The starting design was an antibody Fv, a paired heavy-chain and light-chain variable domain, set against a thiol-disulfide isomerase from Tsukamurella, or possibly one domain of that protein. Everything said here about structures and binding comes from computation, not measurement.

The target sequence: MAVITLLTREGCGMCARAHDELTALRAEVPFDYEQVDVDAPGNTELRGEYGDMLPVVLLDGSTHSYWEVDVRRLRADLAT

The starting design, numbered sequentially along each chain: VH: QVQLQQPGTDLVKPGASVKLSCKASGYTFTKYLMHWVKQRPGQGLEWIGNILPKLGLVNQNEKFKNKATLTVDKSSSTAYMHLSSLTSEDSAVYYCAINYNDTTYWGQGTTLTVSS VL: DIVMTQSQKFMSTSVGDRVSVTCKASQNINYELAWYQQKPGQSPKALIYSTSNRHSGVPDRFTGSGSGTDFTLTISDVQSEDLTEYFCEQKYSPLSTFGGGTKLEIK

Predicted complex (target, then binder):
């Protein structure tokens, strides 16, 4: 099963919207889903790399989109 | 089938450090967050943190930021938790766990005893 | 941090009864709540995900319900093997938290 990881930050409105979109999509298409807080201790390099591009969607650990969920493309990629 | 293998016990002295291991099999190790959970005798479950092996991304409970350090060895599909400056408060069962196919798989847990 | 509260640490019941274990979140977690069963000396076992979905092999006498901040695990027709401990967990936040647990005991 595919796994989606959302890179997120507390208080980020676009991140909250992305989370809602992904959980809604998950009701239609099976995938595993978890989040990572870029501000968590130990994520200094992550915060520098991704912190200005949140939310970031990873599909199977590889970057799929920045700033948003690309729902159409993600749905197509999950179907393969 | 998903399996998370942990050593059953470890006995250490106060002030020492320990590195607990969790060897994963039956899924693609690098794709899934590995979670660590503490349970003291007769107590509830306390989430410590997790790590995404592919990128080394960590979420961690603030309570454990100076106690636990999470790492992985991708080549052996093994997650590690380093616990430092051990006290009797660290005596507990430590579980690794993953969320896979809408369920949570748990290791059998390592019972850590910190005693003089 | 999202605090998960299971207000009753112990509940007394009998085989064949209907019992409800409650879990309250300190803020809205939508439906992102899981339930676990833990027998003495064993690791936790997943029962319910996303508030109301039973995992494969979990008997249908286990029912999850609720939303937002208030969640319930209901066990109908309690069996002797059900007399153990139950934990809720929120998965809404990247920083997961568990309830303190509820132990079901024979009356």
């Amino acid at each position: 099963m595919a796994v989606i990881t959302l890179l997120t930050r507390e208080g980020c409105g676009m991140c909250a919207r992305a989370h809602d979109e992904l959980t809604a999509l998950r009701a239609e298409v099976p995938f595993d889903y978890e989040q990572v807080d870029v501000d968590a201790p130990g994520n200094t390099e992550l915060r520098g790399e991704y912190g200005d591009m949140l939310p970031v969607v990873l599909l199977d650990g590889s970057t799929h989109s920045y700033w948003e969920v690309d729902v159409r493309r993600l749905r197509a990629d999950l179907a393969t | 089938q998903v399996q998370l293998q942990q050593p059953g016990t470890d006995l250490v002295k106060p002030g020492a450090s320990v590195k607990l291991s969790c060897k994963a099999s039956g899924y693609t190790f690098t794709k899934y967050l590995m979670h660590w959970v503490k349970q003291r005798p007769g107590q509830g479950l306390e989430w410590i943190g997790n790590i995404l092996p592919k990128l080394g991304l960590v979420n961690q409970n603030e309570k454990f930021k100076n106690k636990a350090t999470l790492t992985v060895d991708k080549s052996s599909s093994t997650a590690y938790m380093h616990l430092s400056s051990l006290t009797s408060e660290d005596s507990a069962v430590y579980y690794c766990a993953i969320n896979y196919n809408d369920t949570t798989y748990w290791g059998q847990g390592t019972t850590l005893t910190v005693s003089s | 941090d999202i605090v998960m509260t299971q207000s009753q640490k112990f509940m007394s019941t009998s085989v064949g009864d209907r019992v409800s274990v409650t879990c309250k979140a300190s803020q809205n977690i939508n439906y992102e709540l899981a339930w676990y069963q833990q027998k003495p000396g064993q690791s936790p076992k997943a029962l319910i995900y996303s508030t109301s979905n039973r995992h494969s092999g979990v008997p249908d006498r286990f029912t999850g319900s609720g939303s937002g901040t208030d969640f319930t695990l209901t066990i109908s027709d309690v069996q002797s093997e059900d007399l153990t401990e139950y934990f809720c967990e929120q998965k809404y936040s990247p920083l997961s938290t568990f309830g303190g647990g509820t132990k079901l005991e024979i009356k």

The Fv sat along the target strand running from Asp32 to Asp37. Heavy-chain His35 and Asn99 hydrogen-bonded to the target's Glu34, while heavy-chain Leu33 rested against Glu34 and Val36. Heavy-chain CDR-H2 reached toward the target's Asn43 and Leu46, and the light chain met its Gln35 and helical His19.

The first variant carried light-chain His55Ala, and next to the starting design it was predicted to bind better. Neither residue at this CDR-L2 position made steady contact with the target, and elsewhere heavy-chain Lys31 lost its packing against the target's Val3. The contacts did not explain the gain. The swap was kept, making this variant the incumbent, the best design so far.

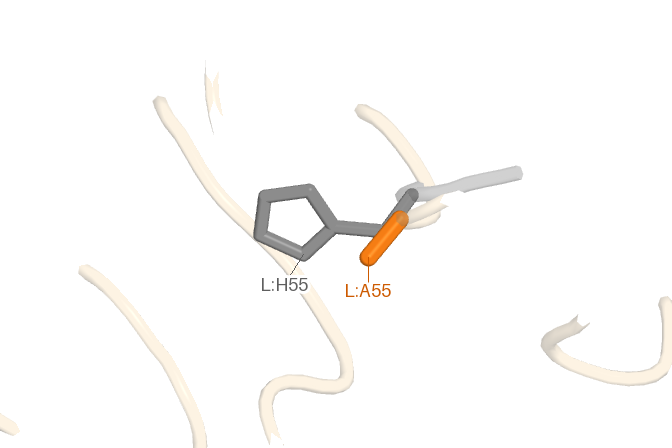
Light-chain His55Ala is shown with the old side chain in gray and the new in orange; target residues, blue in these close-ups, are too distant to appear here. These views use one predicted model apiece and draw its polar contacts as dashes; only those that persist from model to model count as bonds in the text.

In comparison to the incumbent, heavy-chain Asn59Asp showed a large loss of predicted affinity. In CDR-H2, the asparagine had hydrogen-bonded to the backbone of the target's Gln35 and Asp37. Aspartate kept only the Asp37 bond, though it packed against the target's Val36, Asp37 and Ala40. An amide can both donate and accept hydrogen bonds, whereas a carboxylate only accepts, and a negative charge beside Asp37 probably added to the cost.

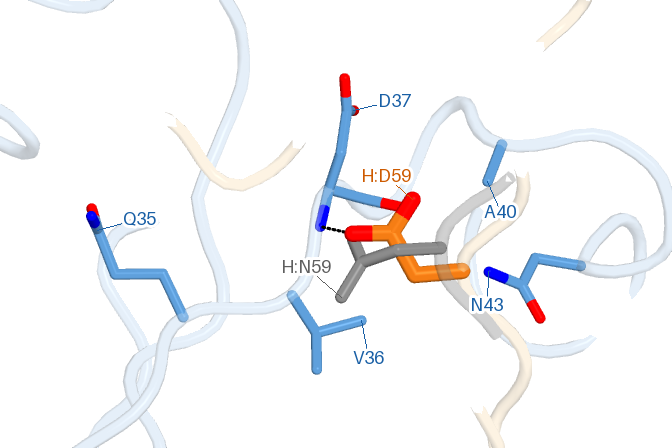
Heavy-chain Asn59Asp is shown with target Gln35, Val36, Asp37, Ala40 and Asn43.

Heavy-chain Gly56Asp was predicted to be detrimental to binding. This CDR-H2 glycine had only grazed the target's Asn43 and Leu46, and aspartate found no steady partner. Nearby, heavy-chain Asn59 lost both its bonds to the target backbone, suggesting that the loop's shape depended on glycine's conformational freedom.

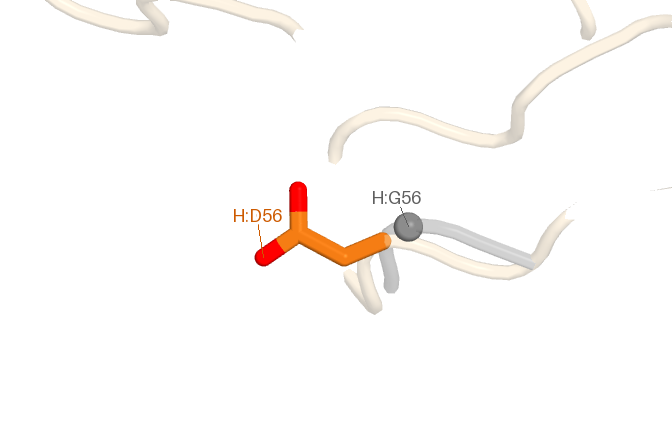
Heavy-chain Gly56Asp is shown with no target residue near enough to draw.

Against the incumbent, heavy-chain Asn101Ser likely tied on binding. Serine gave up asparagine's packing against the target's Met1 but preserved the hydrogen bond from the CDR-H3 backbone to its Asp32. Meanwhile, heavy-chain Tyr32 gained a bond to that same aspartate. A bond made by the backbone can survive a change of side chain, which may explain the tolerance. Asparagine stayed.

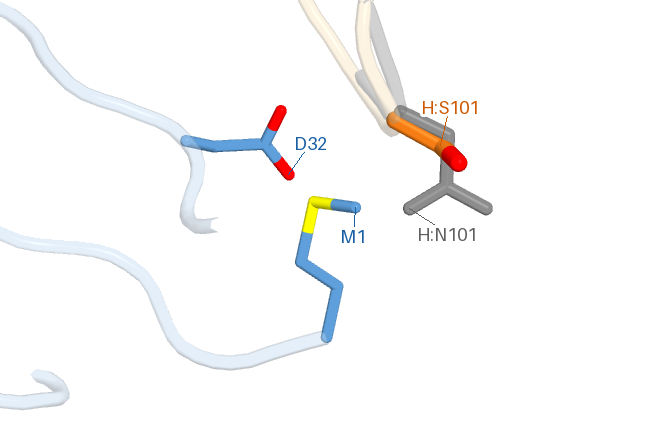
Heavy-chain Asn101Ser is shown with target Met1 and Asp32.

Next to the incumbent, the heavy-chain Leu57Arg variant was predicted to bind far worse. The CDR-H2 leucine had lain against a hydrophobic patch formed by the target's Leu7, Val36 and Leu46. With arginine, the complex could not be modelled reliably, so its contacts remained unknown. A long, charged side chain was plausibly hard to accommodate there.

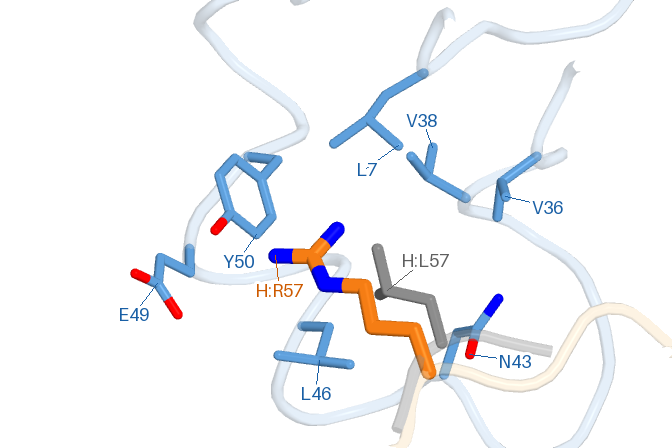
Heavy-chain Leu57Arg is laid onto the earlier design's pose, with target Leu7, Val36, Val38, Asn43, Leu46, Glu49 and Tyr50.

Heavy-chain Leu52Gly brought a steep drop in computed affinity. This CDR-H2 leucine had just brushed the target's Thr5 and Leu58, and glycine made no lasting contact. So light a touch hardly accounted for the loss; perhaps leucine also braced the loop.

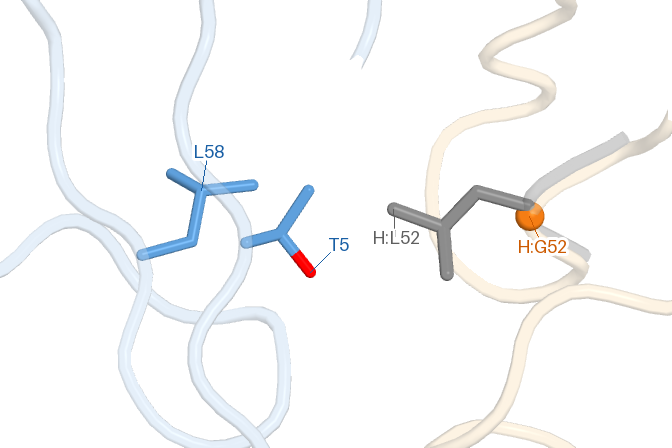
Heavy-chain Leu52Gly is shown with target Thr5 and Leu58.

Light-chain Tyr92Asn was likely neutral for binding. The hydrogen bond from the CDR-L3 backbone to the target's Gln35 survived. Asparagine added a bond to the target's His19, but light-chain Glu32 lost its own bond to that histidine, so one partner appeared simply to replace another. The swap was not kept.

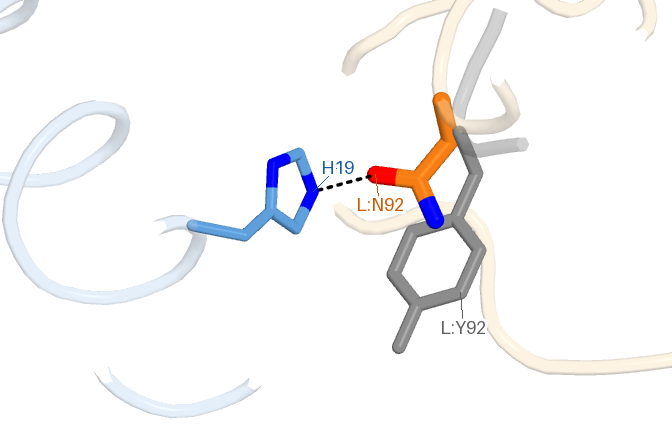
Light-chain Tyr92Asn is shown with target His19.

Against the incumbent, light-chain Glu32Gln likely lost on binding, by a wide margin. The CDR-L1 glutamate had hydrogen-bonded to the target's His19, whereas glutamine only skimmed His19 and Thr23. The two side chains are nearly the same size, which pointed to the carboxylate, a stronger hydrogen-bond acceptor, as the useful feature.

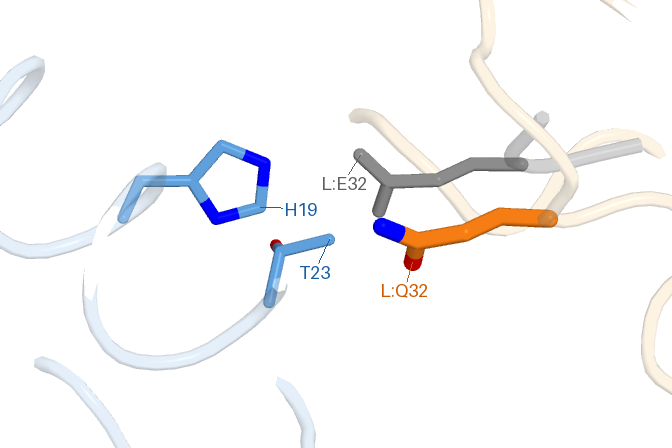
Light-chain Glu32Gln is shown with target His19 and Thr23.

The heavy-chain Leu33Lys variant was expected to bind far worse than the incumbent. In CDR-H1, leucine had packed against the target's Glu34 and Val36, and lysine yielded no trustworthy model of the complex. Although a lysine beside a glutamate might look attractive, burying a charge in place of a central hydrophobic contact was probably too costly.

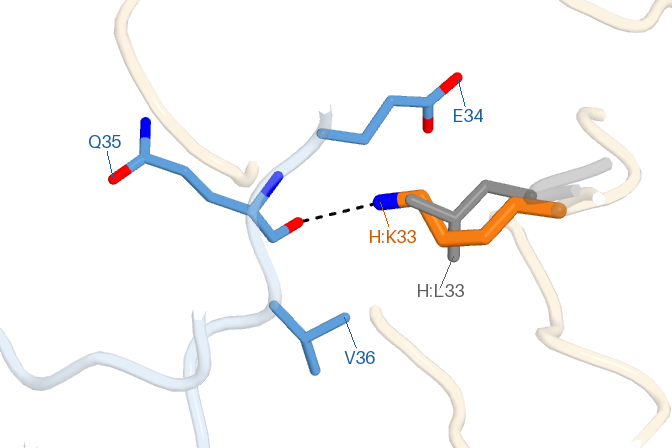
Heavy-chain Leu33Lys is shown with target Glu34, Gln35 and Val36.

In comparison to the incumbent, heavy-chain Val58Ala showed a loss of predicted affinity. Alanine retained the bond from the CDR-H2 backbone to the target's Asn43 but lacked valine's packing against its Gly42. That missing contact may have contributed, though it was thin evidence for a cause.

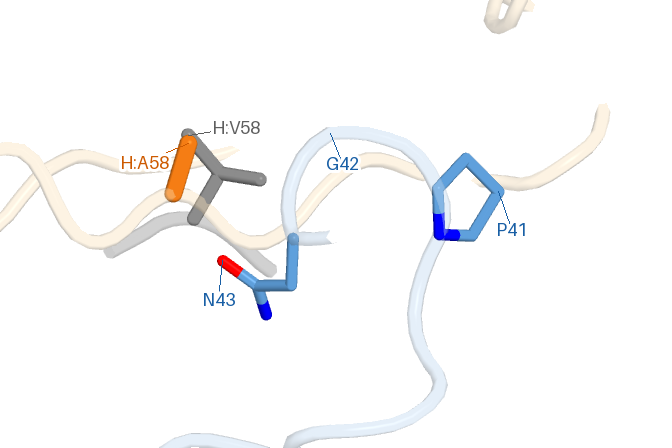
Heavy-chain Val58Ala is shown with target Pro41, Gly42 and Asn43.

Heavy-chain Leu55Tyr was predicted to be strongly detrimental. This CDR-H2 leucine had sat loosely near the target's Leu46, Tyr50, Leu58 and Gly61. Tyrosine packed against Leu58 and hydrogen-bonded to the backbone of Gly61, so the contacts alone gave no reason for the loss. The rigid ring may have fitted only at the price of strain.

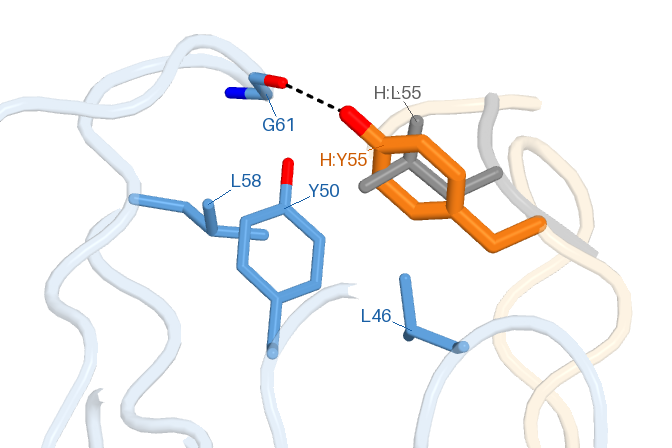
Heavy-chain Leu55Tyr is shown with target Leu46, Tyr50, Leu58 and Gly61.

Against the incumbent, heavy-chain Val58Gly likely won on binding. Like alanine, glycine kept the backbone bond to the target's Asn43 and lost the Gly42 contact, so that contact could not explain both outcomes. Here, neighbouring heavy-chain Leu57 also left the target's Leu7 and Val36 and settled against Asn43. Glycine may have allowed a loop conformation closed to both valine and alanine. This variant became the incumbent.

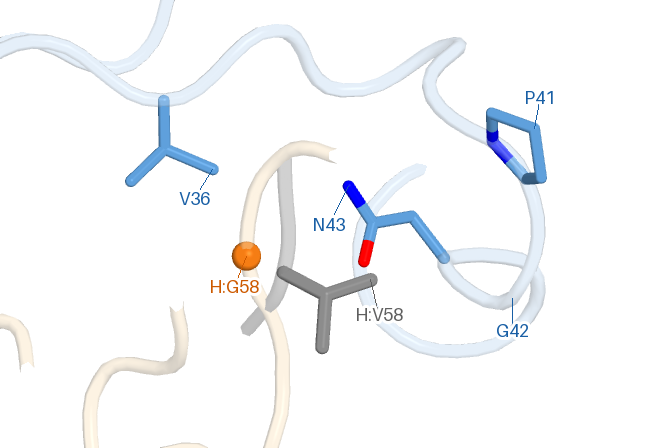
Heavy-chain Val58Gly is shown with target Val36, Pro41, Gly42 and Asn43.

Next to the new incumbent, the heavy-chain Asp102Lys variant was predicted to bind about equally well. The CDR-H3 aspartate had formed a salt bridge with the target's Arg26 while sitting close to its negatively charged Asp32. Lysine removed both the attraction and the repulsion, which may have cancelled, and kept the backbone bond to Asp32. Aspartate remained.

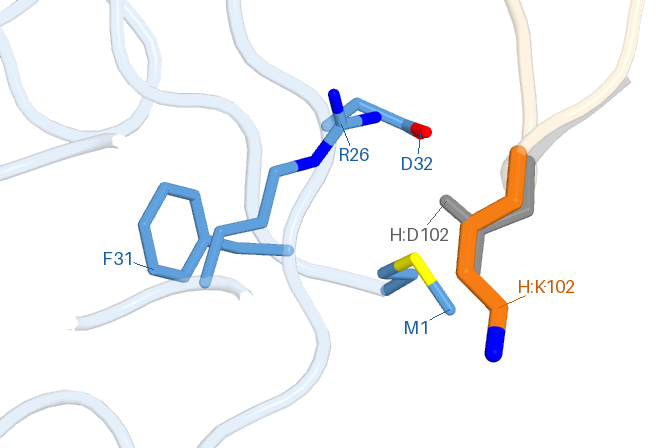
Heavy-chain Asp102Lys is shown with target Met1, Arg26, Phe31 and Asp32.

In comparison to the incumbent, heavy-chain Leu57Ala showed a gain in predicted affinity. Leucine had by then been packing against the target's Asn43 and Leu46, and alanine touched only Leu46. Taken with the arginine result, this suggested a site with limited room, where a methyl group sufficed. The swap was carried forward, though it was tested only alongside heavy-chain Gly58.

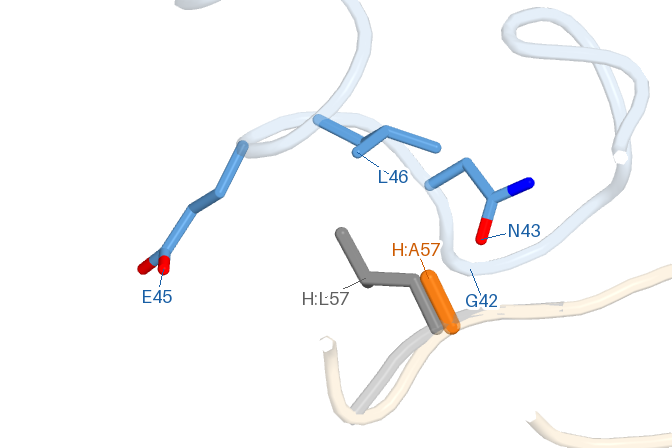
Heavy-chain Leu57Ala is shown with target Gly42, Asn43, Glu45 and Leu46.

Light-chain Tyr92Phe was likely neutral relative to that incumbent. Both rings packed against the target's His19, and both residues bonded to its Gln35 through their backbone. The hydroxyl seemed dispensable, consistent with the earlier tolerance of asparagine. Tyrosine was retained.

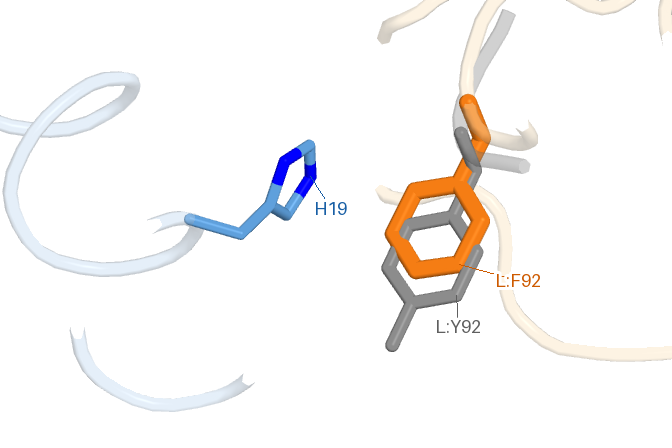
Light-chain Tyr92Phe is shown with target His19.

The best design overall combined light-chain His55Ala with heavy-chain Val58Gly and Leu57Ala. Its interface was modelled with confidence, and it was predicted to bind far better than the starting design.

The final design: VH: QVQLQQPGTDLVKPGASVKLSCKASGYTFTKYLMHWVKQRPGQGLEWIGNILPKLGAGNQNEKFKNKATLTVDKSSSTAYMHLSSLTSEDSAVYYCAINYNDTTYWGQGTTLTVSS VL: DIVMTQSQKFMSTSVGDRVSVTCKASQNINYELAWYQQKPGQSPKALIYSTSNRASGVPDRFTGSGSGTDFTLTISDVQSEDLTEYFCEQKYSPLSTFGGGTKLEIK

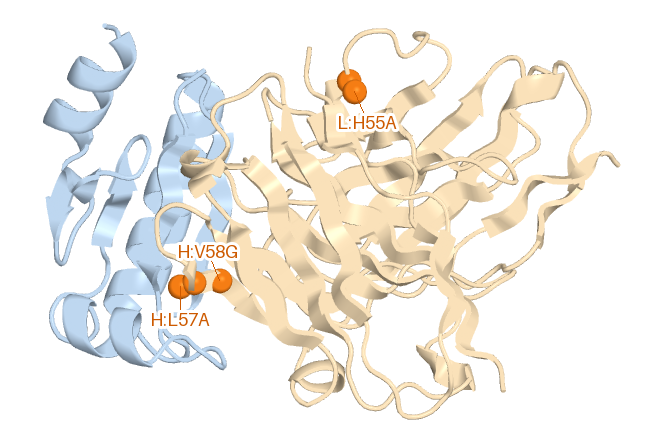
The whole final complex is shown with the target in pale blue, the binder in pale orange and the side chains that differ from the start as orange spheres.

For this target, the predictions favored a firm hold on the strand from Asp32 to Asp37: hydrophobic heavy-chain Leu33 against the target's Glu34 and Val36, and a neutral amide at heavy-chain 59 to bond to its backbone. Heavy-chain His35 and Asn99 supplied hydrogen bonds to the target's Glu34, though neither was varied. The target's His19 was best served with a carboxylate at light-chain 32.

In CDR-H2, the models preferred leucine at heavy-chain 52 and 55, followed by a compact Gly56, Ala57 and Gly58 beside the target's Asn43 and Leu46. They also favored alanine at light-chain 55, for unclear reasons. Heavy-chain 101 and 102 and light-chain 92, which all bonded through their backbone, tolerated the swaps tried. The changes the predictions warned against were new charges at heavy-chain 33, 56, 57 or 59, tyrosine at heavy-chain 55, glycine at 52, alanine at 58, and neutralizing light-chain Glu32.